Designing a minibinder against probable 6-phosphogluconolactonase

The target is a probable 6-phosphogluconolactonase from Mesangiospermae.

Target sequence: MSEASGFPQFDLMLLGMGPDGHVASLFPGHPLLQEKEKWVTFIEDSPKPPPERITFTLPVINSSSNIALVVPGASKADAVYTALGGGSKNPISLPVQMVSPEGELVWFLDKGAASKL

Starting binder sequence: MIRIYIVEDVDENGVWVYDRRTGKYIYIEKKGDYWYFKILDYEIYVFVDDDDDPEFYTEDNDIVIA

A model of the two together, with the target as the first chain:
């Protein structure tokens, strides 16, 4: 199955998330969120140092069968609420909200990160 | 399917994790300074530094850390 999509397919991918809701090096509002063909790309203007990075693209991330997000810390609480809370009626504004594996998406939060849920 | 677990820092041997979907607590053993997870039979160890950035460790080659 892994080669049928044209992207590498993993059983499980492990991700963190930044306080701005970024995953990998895919930041909010960045044009690379629209990349649909490349597996790995270069970003030169990362708001988080260092500015030049290599990142997996969303098609590769979403080709994983299952994804586990590990998101500790109260600094993540706003982004966690945006992604999982009942206050937003569904605008997708953060990169973490674009993570959509075919199998399971599992969030591991601590009390700080979950404090606004 | 989305599952949400809330990790509570309970004691030196492990943590109680609240499963928001079922309303039940699960005990996860802490291995030294690492959080230990078993996901799809893969064993994952997580170290959370003082900046709340997770560092992942696994012995399984089929897992990708991004």
């Amino acid at each position: 199955m892994s080669e049928a999509s044209g992207f590498p397919q993993f059983d499980l991918m492990l991700l963190g998330m930044g306080p701005d809701g970024h995953v990998a090096s895919l930041f909010p509002g960045h044009p690379l969120l629209q990349e649909k063909e490349k597996w790995v790309t270069f970003i030169e203007d990362s708001p988080k140092p260092p500015p030049e990075r290599i990142t997996f693209t969303l098609p590769v991330i979403n080709s994983s069968s299952n994804i586990a997000l590990v998101v500790p810390g109260a600094s993540k609480a706003d982004a966690v609420y945006t992604a999982l809370g009942g206050g937003s009626k569904n605008p997708i504004s953060l990169p973490v909200q674009m993570v959509s594996p075919e199998g399971e998406l599992v969030w591991f939060l601590d009390k700080g990160a979950a404090s606004k849920l | 399917m989305i599952r949400i677990y809330i990790v509570e820092d309970v004691d030196e041997n492990g943590v109680w994790v609240y499963d928001r979907r079922t309303g039940k607590y699960i005990y996860i053993e802490k291995k030294g300074d690492y959080w230990y997870f078993k996901i799809l039979d893969y064993e994952i160890y997580v170290f959370v530094d003082d900046d709340d950035d997770p560092e992942f460790y696994t012995e399984d080659n089929d897992i990708v850390i991004a």

All structures and binding outcomes here are computed predictions, not measurements.

Design 1. Mutating valine 7 to glutamate, in the binder's first strand, is predicted to improve binding. This design becomes the incumbent, the best so far and the basis for further mutation. Valine packs against target Leu109 and shares a backbone hydrogen bond with it. Glutamate keeps that bond, lies against target Asp110 and Lys111, and hydrogen bonds to the Lys111 backbone, while binder Ile4 and Ile6 gain packing. The strand may sit better overall, despite the like charge of Asp110.

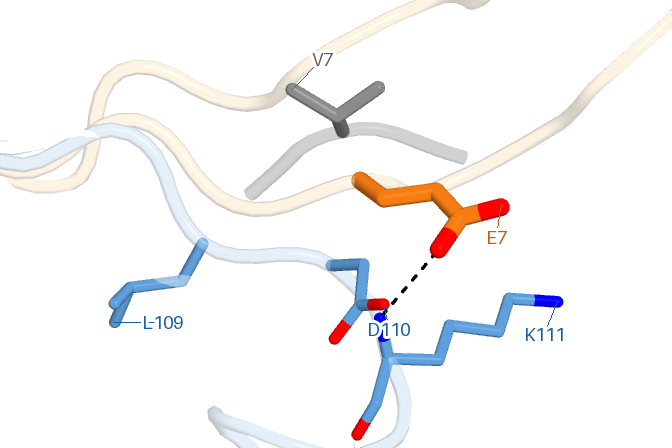
Valine 7 to glutamate, with the old side chain in gray, the new one in orange, and target Leu109, Asp110 and Lys111 in blue. Throughout, dashed lines are the polar contacts of just the one model drawn; some don't hold up in repeat predictions, and the text doesn't count them.

Design 2. Changing leucine 40 to alanine, in a binder loop, gives a design that scores below the incumbent. Leucine rests against target Asn66, whereas alanine makes no lasting contact with the target. A methyl group is probably too short to span the gap, and leucine stays.

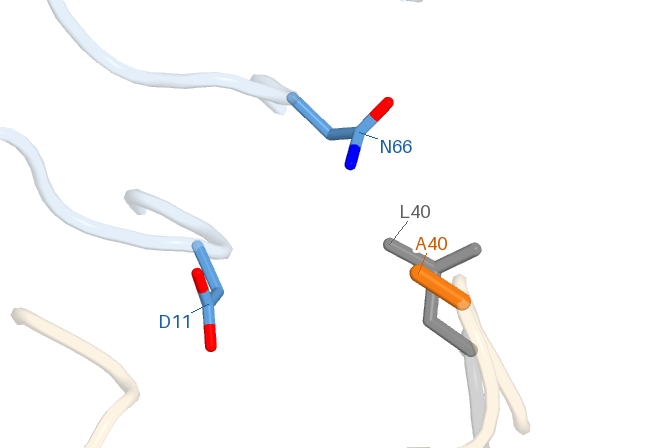
Leucine 40 to alanine, with target Asp11 and Asn66.

Design 3. With binder phenylalanine 56 mutated to tryptophan, in the sixth strand, predicted affinity falls sharply. Phenylalanine sits against a hydrophobic patch formed by target Leu14, Leu15 and Val70. The mutant cannot be placed on the target with confidence, so its contacts are unknown. The larger indole ring may not fit this patch.

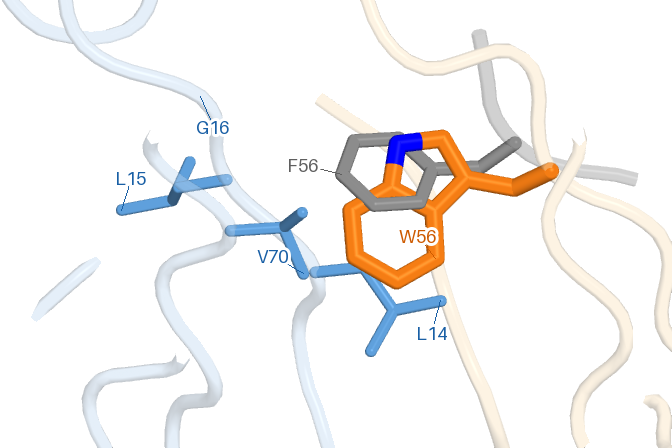
Binder phenylalanine 56 to tryptophan, with target Leu14, Leu15, Gly16 and Val70.

Design 4. Shortening glutamate 7 to aspartate is predicted to impair binding. Aspartate only grazes target Leu109 and Lys111, without glutamate's hydrogen bonds, and binder Arg3 loses its packing against target Val106. The charge is unchanged, which suggests that a carboxylate held closer to the backbone disturbs the pairing of this strand.

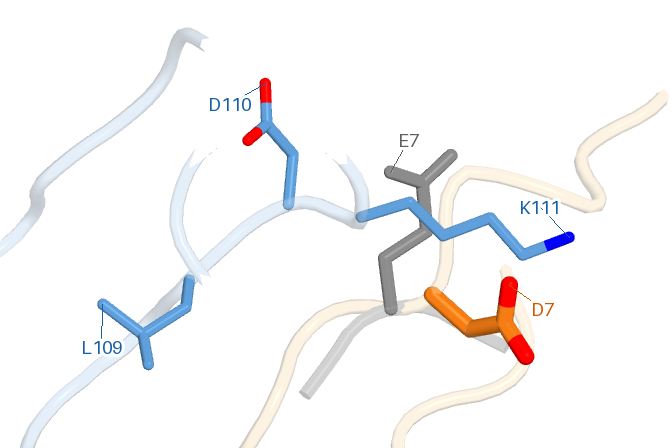
Glutamate 7 to aspartate, beside target Leu109, Asp110 and Lys111.

Design 5. Mutating tyrosine 5 to arginine, in the first strand, makes the design far less likely to bind, by the model. Tyrosine lies against target Val106 and Phe108 while its backbone pairs with target Trp107 and Leu109. No reliable binding arrangement emerges with arginine. A flexible, charged side chain is plausibly a poor substitute for a broad ring on this nonpolar surface.

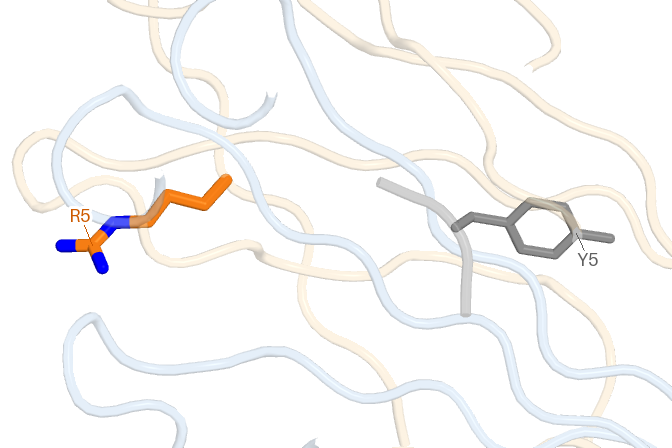
Tyrosine 5 to arginine, with the old binder overlaid on the new pose and no target residue near enough to draw.

Design 6. The design that changes phenylalanine 37 to tyrosine, in the fourth strand, is predicted to bind worse. Either ring packs against target Phe108. Elsewhere, binder Tyr42 gains contact with target Leu12, and binder Pro54 parts from target Gly16. These shifts do not clearly explain the result, though a hydroxyl may be costly in nonpolar surroundings.

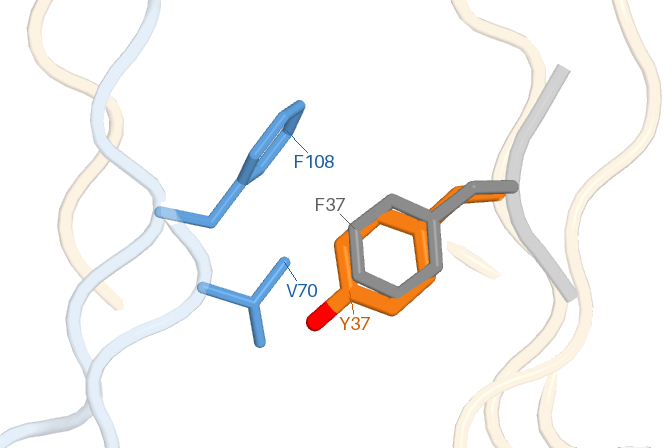
Phenylalanine 37 to tyrosine, with target Val70 and Phe108.

Design 7. Mutating binder phenylalanine 56 to methionine is predicted to impair binding severely. As with tryptophan, the model finds no convincing complex to replace the one in which phenylalanine covers target Leu14, Leu15 and Val70. Both substitutes are hydrophobic, so the patch appears to select for the size and shape of the phenyl ring.

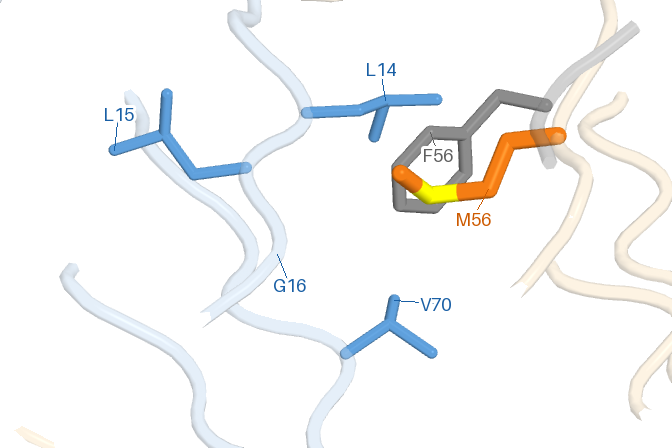
Binder phenylalanine 56 to methionine, with target Leu14, Leu15, Gly16 and Val70.

Design 8. On changing valine 48 to tryptophan, in the fifth strand, predicted affinity falls. Valine touches target Pro72, and tryptophan reaches target Val70 as well. However, binder Asp52 loses its packing against target Pro72 and Gly73. The bulky ring seems to gain its contact by displacing a neighbor from this target loop.

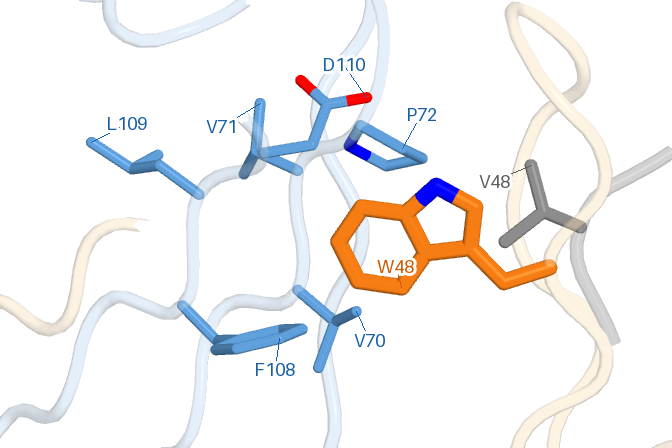
Valine 48 to tryptophan, with target Val70 to Pro72 and Phe108 to Asp110.

Design 9. With glutamate 7 mutated to glutamine, the design scores below the incumbent. Glutamine retains the backbone bond to target Leu109 and the contact with target Asp110, but neither packs against target Lys111 nor bonds to its backbone. Removing the like charge beside Asp110 brings no net benefit, though this does not prove that the lost contacts cause the decline.

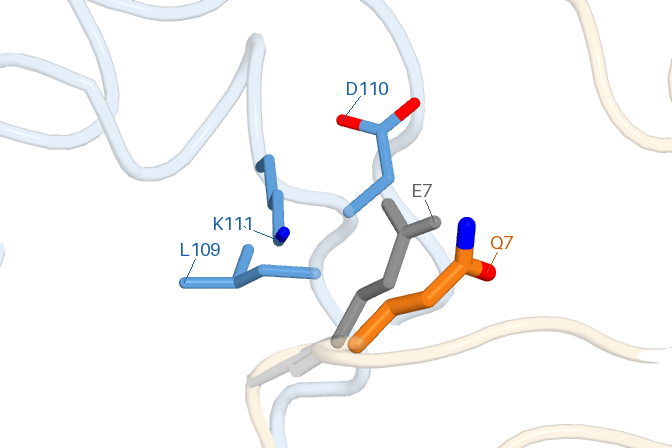
Glutamate 7 to glutamine, beside target Leu109, Asp110 and Lys111.

Design 10. With aspartate 62 mutated to asparagine, in the loop before the binder's last strand, predicted affinity rises, and this design becomes the incumbent. Aspartate places a negative charge close to target Asp11. Asparagine, similar in size but neutral, packs against Asp11 and forms a hydrogen bond with it, backbone to backbone. Relief of the repulsion probably lets the loop settle onto the target.

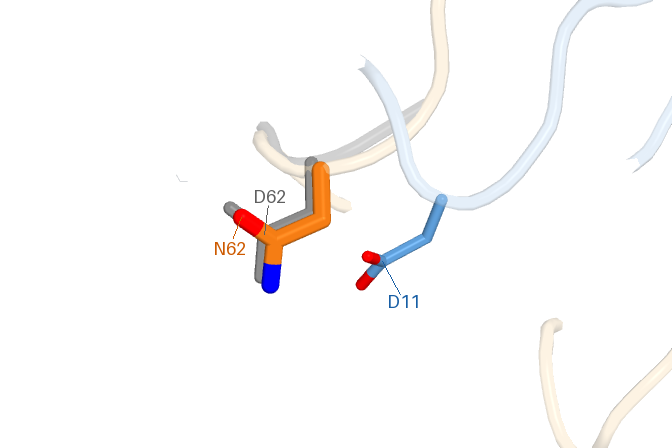
Aspartate 62 to asparagine, with target Asp11.

Design 11. Changing aspartate 52 to leucine, in the sixth strand, gives a design that scores far below the new incumbent. Leucine preserves the packing against target Pro72 and Gly73 and the backbone hydrogen bond to target Lys76. Binder Pro54 loses contact with target Gly16, but the contacts offer little explanation for so large a drop.

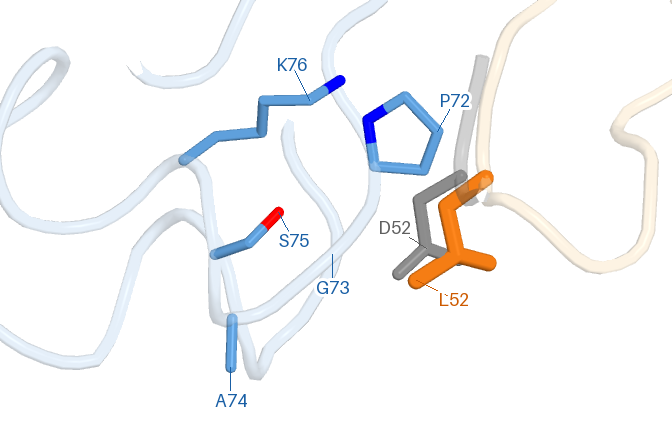
Aspartate 52 to leucine, with the target stretch from Pro72 to Lys76.

Design 12. Mutating tyrosine 42 to isoleucine, in the fifth strand, leaves the design much less likely to bind, by the model. Tyrosine both touches target Asp11 and hydrogen bonds to it, whereas isoleucine has no stable target contact. Binder Phe37 also loses target Val70, and binder Leu40 loses target Asn66. The position seems to need tyrosine's reach and a donor for the acidic side chain.

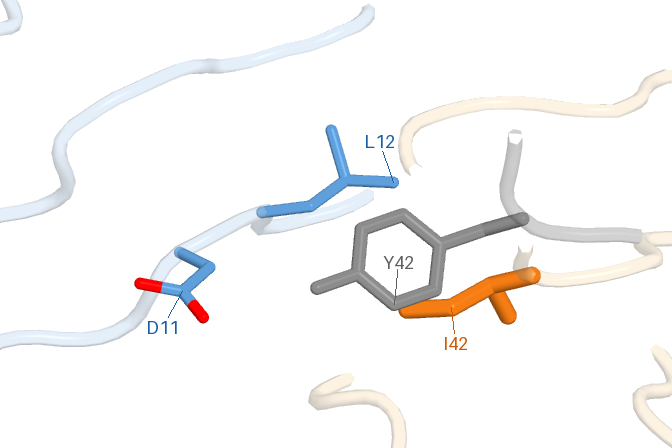
Tyrosine 42 to isoleucine, with target Asp11 and Leu12.

Design 13. The design that changes isoleucine 44 to methionine, further along that strand, is predicted to bind far worse. Either residue contacts target Leu14, but the surrounding packing shifts: binder Phe37, Ile39 and Pro54 lose target Val70, Leu12 and Gly16, respectively, while Pro54 gains target Pro72. Branched isoleucine may brace this hydrophobic cluster in a way that flexible methionine cannot.

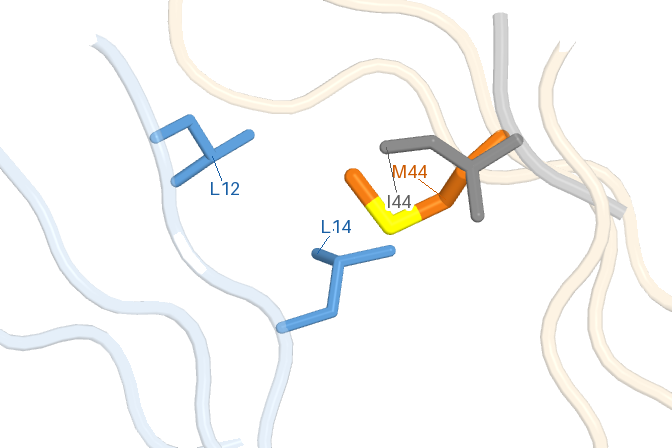
Isoleucine 44 to methionine, with target Leu12 and Leu14.

Design 14. Mutating glutamate 7 to alanine leaves predicted affinity about the same, and the incumbent keeps glutamate. Alanine holds the backbone bond to target Leu109 and touches target Asp110, giving up both the contacts with target Lys111 and the like charge near Asp110. Those changes might cancel, but glutamine makes the same contacts as alanine and scores below glutamate. Contacts alone therefore do not explain the preferences here.

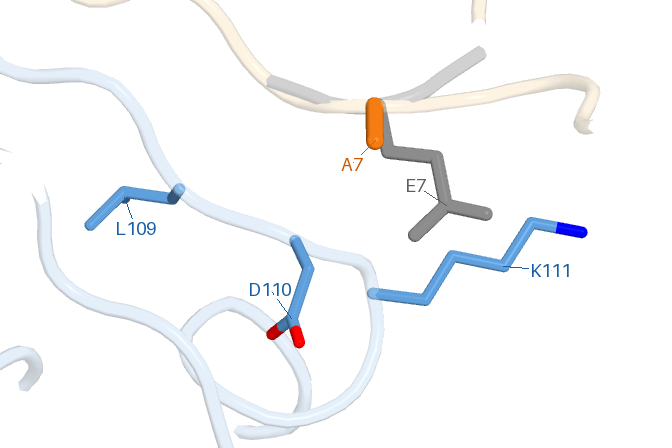
Glutamate 7 to alanine, beside target Leu109, Asp110 and Lys111.

Design 15. On changing tyrosine 5 to histidine, predicted affinity falls steeply. The incumbent's tyrosine covers target Val106 and Phe108, while the mutant has no dependable placement on the target. Histidine is aromatic, but smaller and more polar. Together with the arginine result, this suggests that the site needs a broad, largely nonpolar ring.

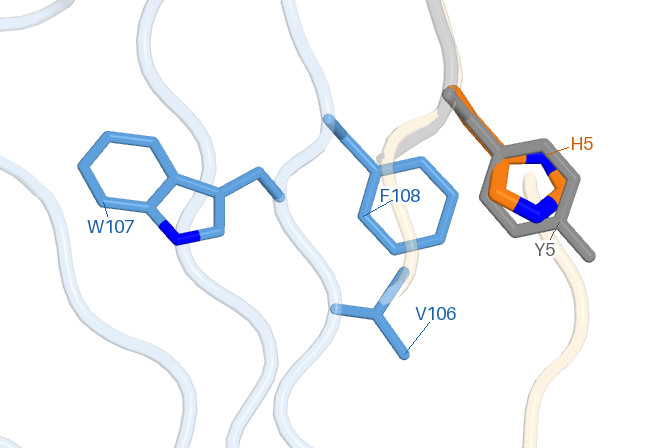
Tyrosine 5 to histidine, with target Val106, Trp107 and Phe108.

Design 16. With phenylalanine 37 mutated to leucine, the design scores about level with the incumbent, so phenylalanine stays. In the incumbent the ring touches target Val70 and Phe108. Leucine keeps only Phe108, while binder Pro54 picks up Val70. Since leucine is tolerated and tyrosine is disfavored, nonpolar character seems to matter more here than aromaticity.

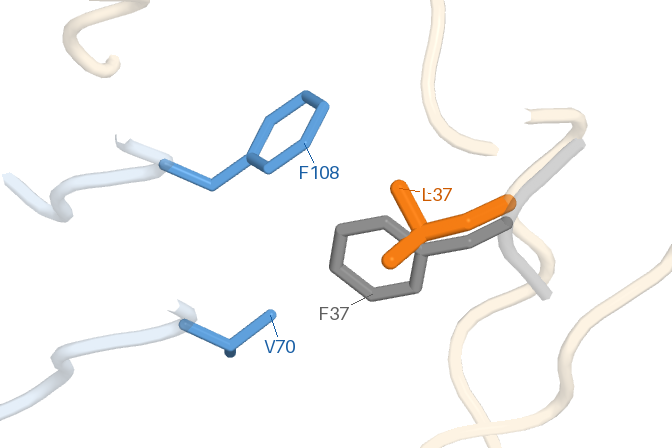
Phenylalanine 37 to leucine, with target Val70 and Phe108.

Design 17. The design that changes valine 64 to alanine, in the last strand, is predicted to bind better and becomes the incumbent. Alanine gives up valine's contact with target Phe56, but still packs against target Phe10 and Met13 and keeps the backbone bonds to target Leu12 and Leu14. Elsewhere, binder Val17 gains contact with target Phe108. The smaller side chain may let the binder seat more comfortably.

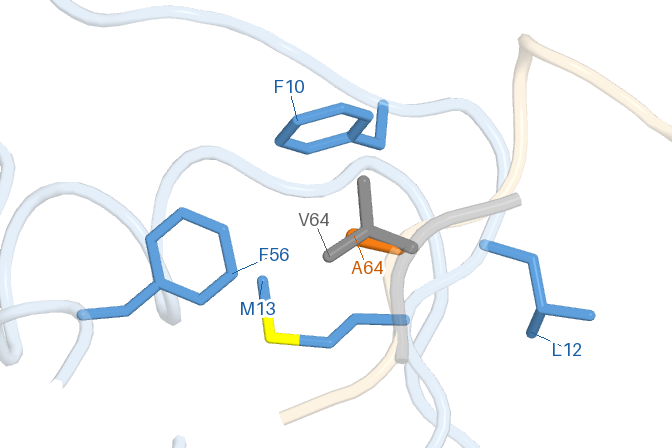
Valine 64 to alanine, with target Phe10, Leu12, Met13 and Phe56.

Design 18. Mutating glutamate 7 to arginine is predicted to impair binding greatly, and the incumbent stands. Arginine still touches target Asp110 and makes backbone bonds with target Leu109 and Lys111, but no longer packs against Lys111. Binder Ile4, Val17 and Pro54 lose target Trp107, Phe108 and Gly16, respectively, although other contacts form. A long, positive side chain near Lys111 may shift the binder unfavorably.

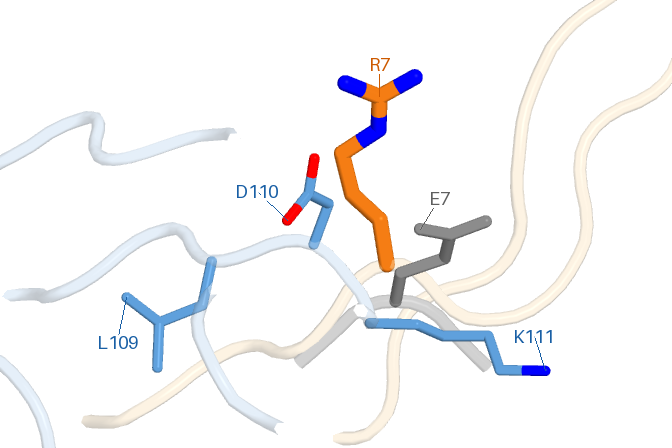
Glutamate 7 to arginine, beside target Leu109, Asp110 and Lys111.

The best overall is design 17, which combines valine 7 to glutamate, aspartate 62 to asparagine and valine 64 to alanine. It is predicted to bind far better than the starting binder, and its interface is modeled with confidence.

Final binder sequence: MIRIYIEEDVDENGVWVYDRRTGKYIYIEKKGDYWYFKILDYEIYVFVDDDDDPEFYTEDNNIAIA

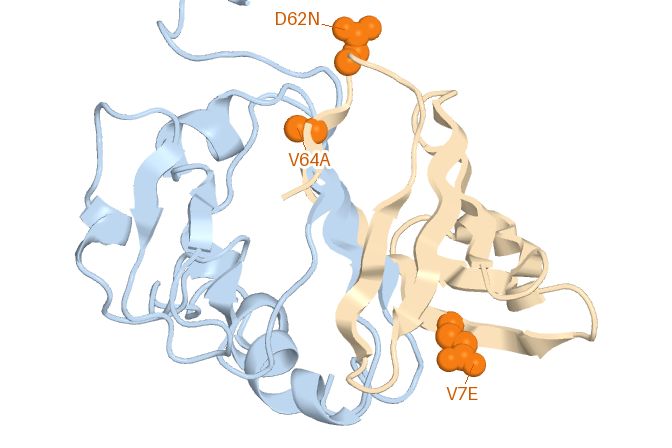
The final complex, with the target in pale blue, the binder in pale orange and the side chains that differ from the start as orange spheres.

Against this target, the predictions favor a binder anchored by backbone pairing at both ends. Binder residues 1 to 7 run along target Gly103 to Leu109, and residues 62 to 66 along target Asp11 to Leu14. For the target's hydrophobic face, they favor binder Tyr5 over target Val106 and Phe108, binder Phe56 over target Leu14, Leu15 and Val70, branched isoleucine at 44, and nonpolar phenylalanine or leucine at 37.

Near target Asp11, the predictions favor a hydrogen-bonding tyrosine at binder position 42 and neutral asparagine at 62. They also prefer leucine's reach at 40, aspartate at 52, a small alanine at 64, and glutamate at 7, where alanine does about as well. They disfavor a negative charge at 62, tryptophan's bulk at 48 or 56, flexible methionine at 44 or 56, arginine or histidine at 5, a hydroxyl at 37, and aspartate, glutamine or especially arginine at 7.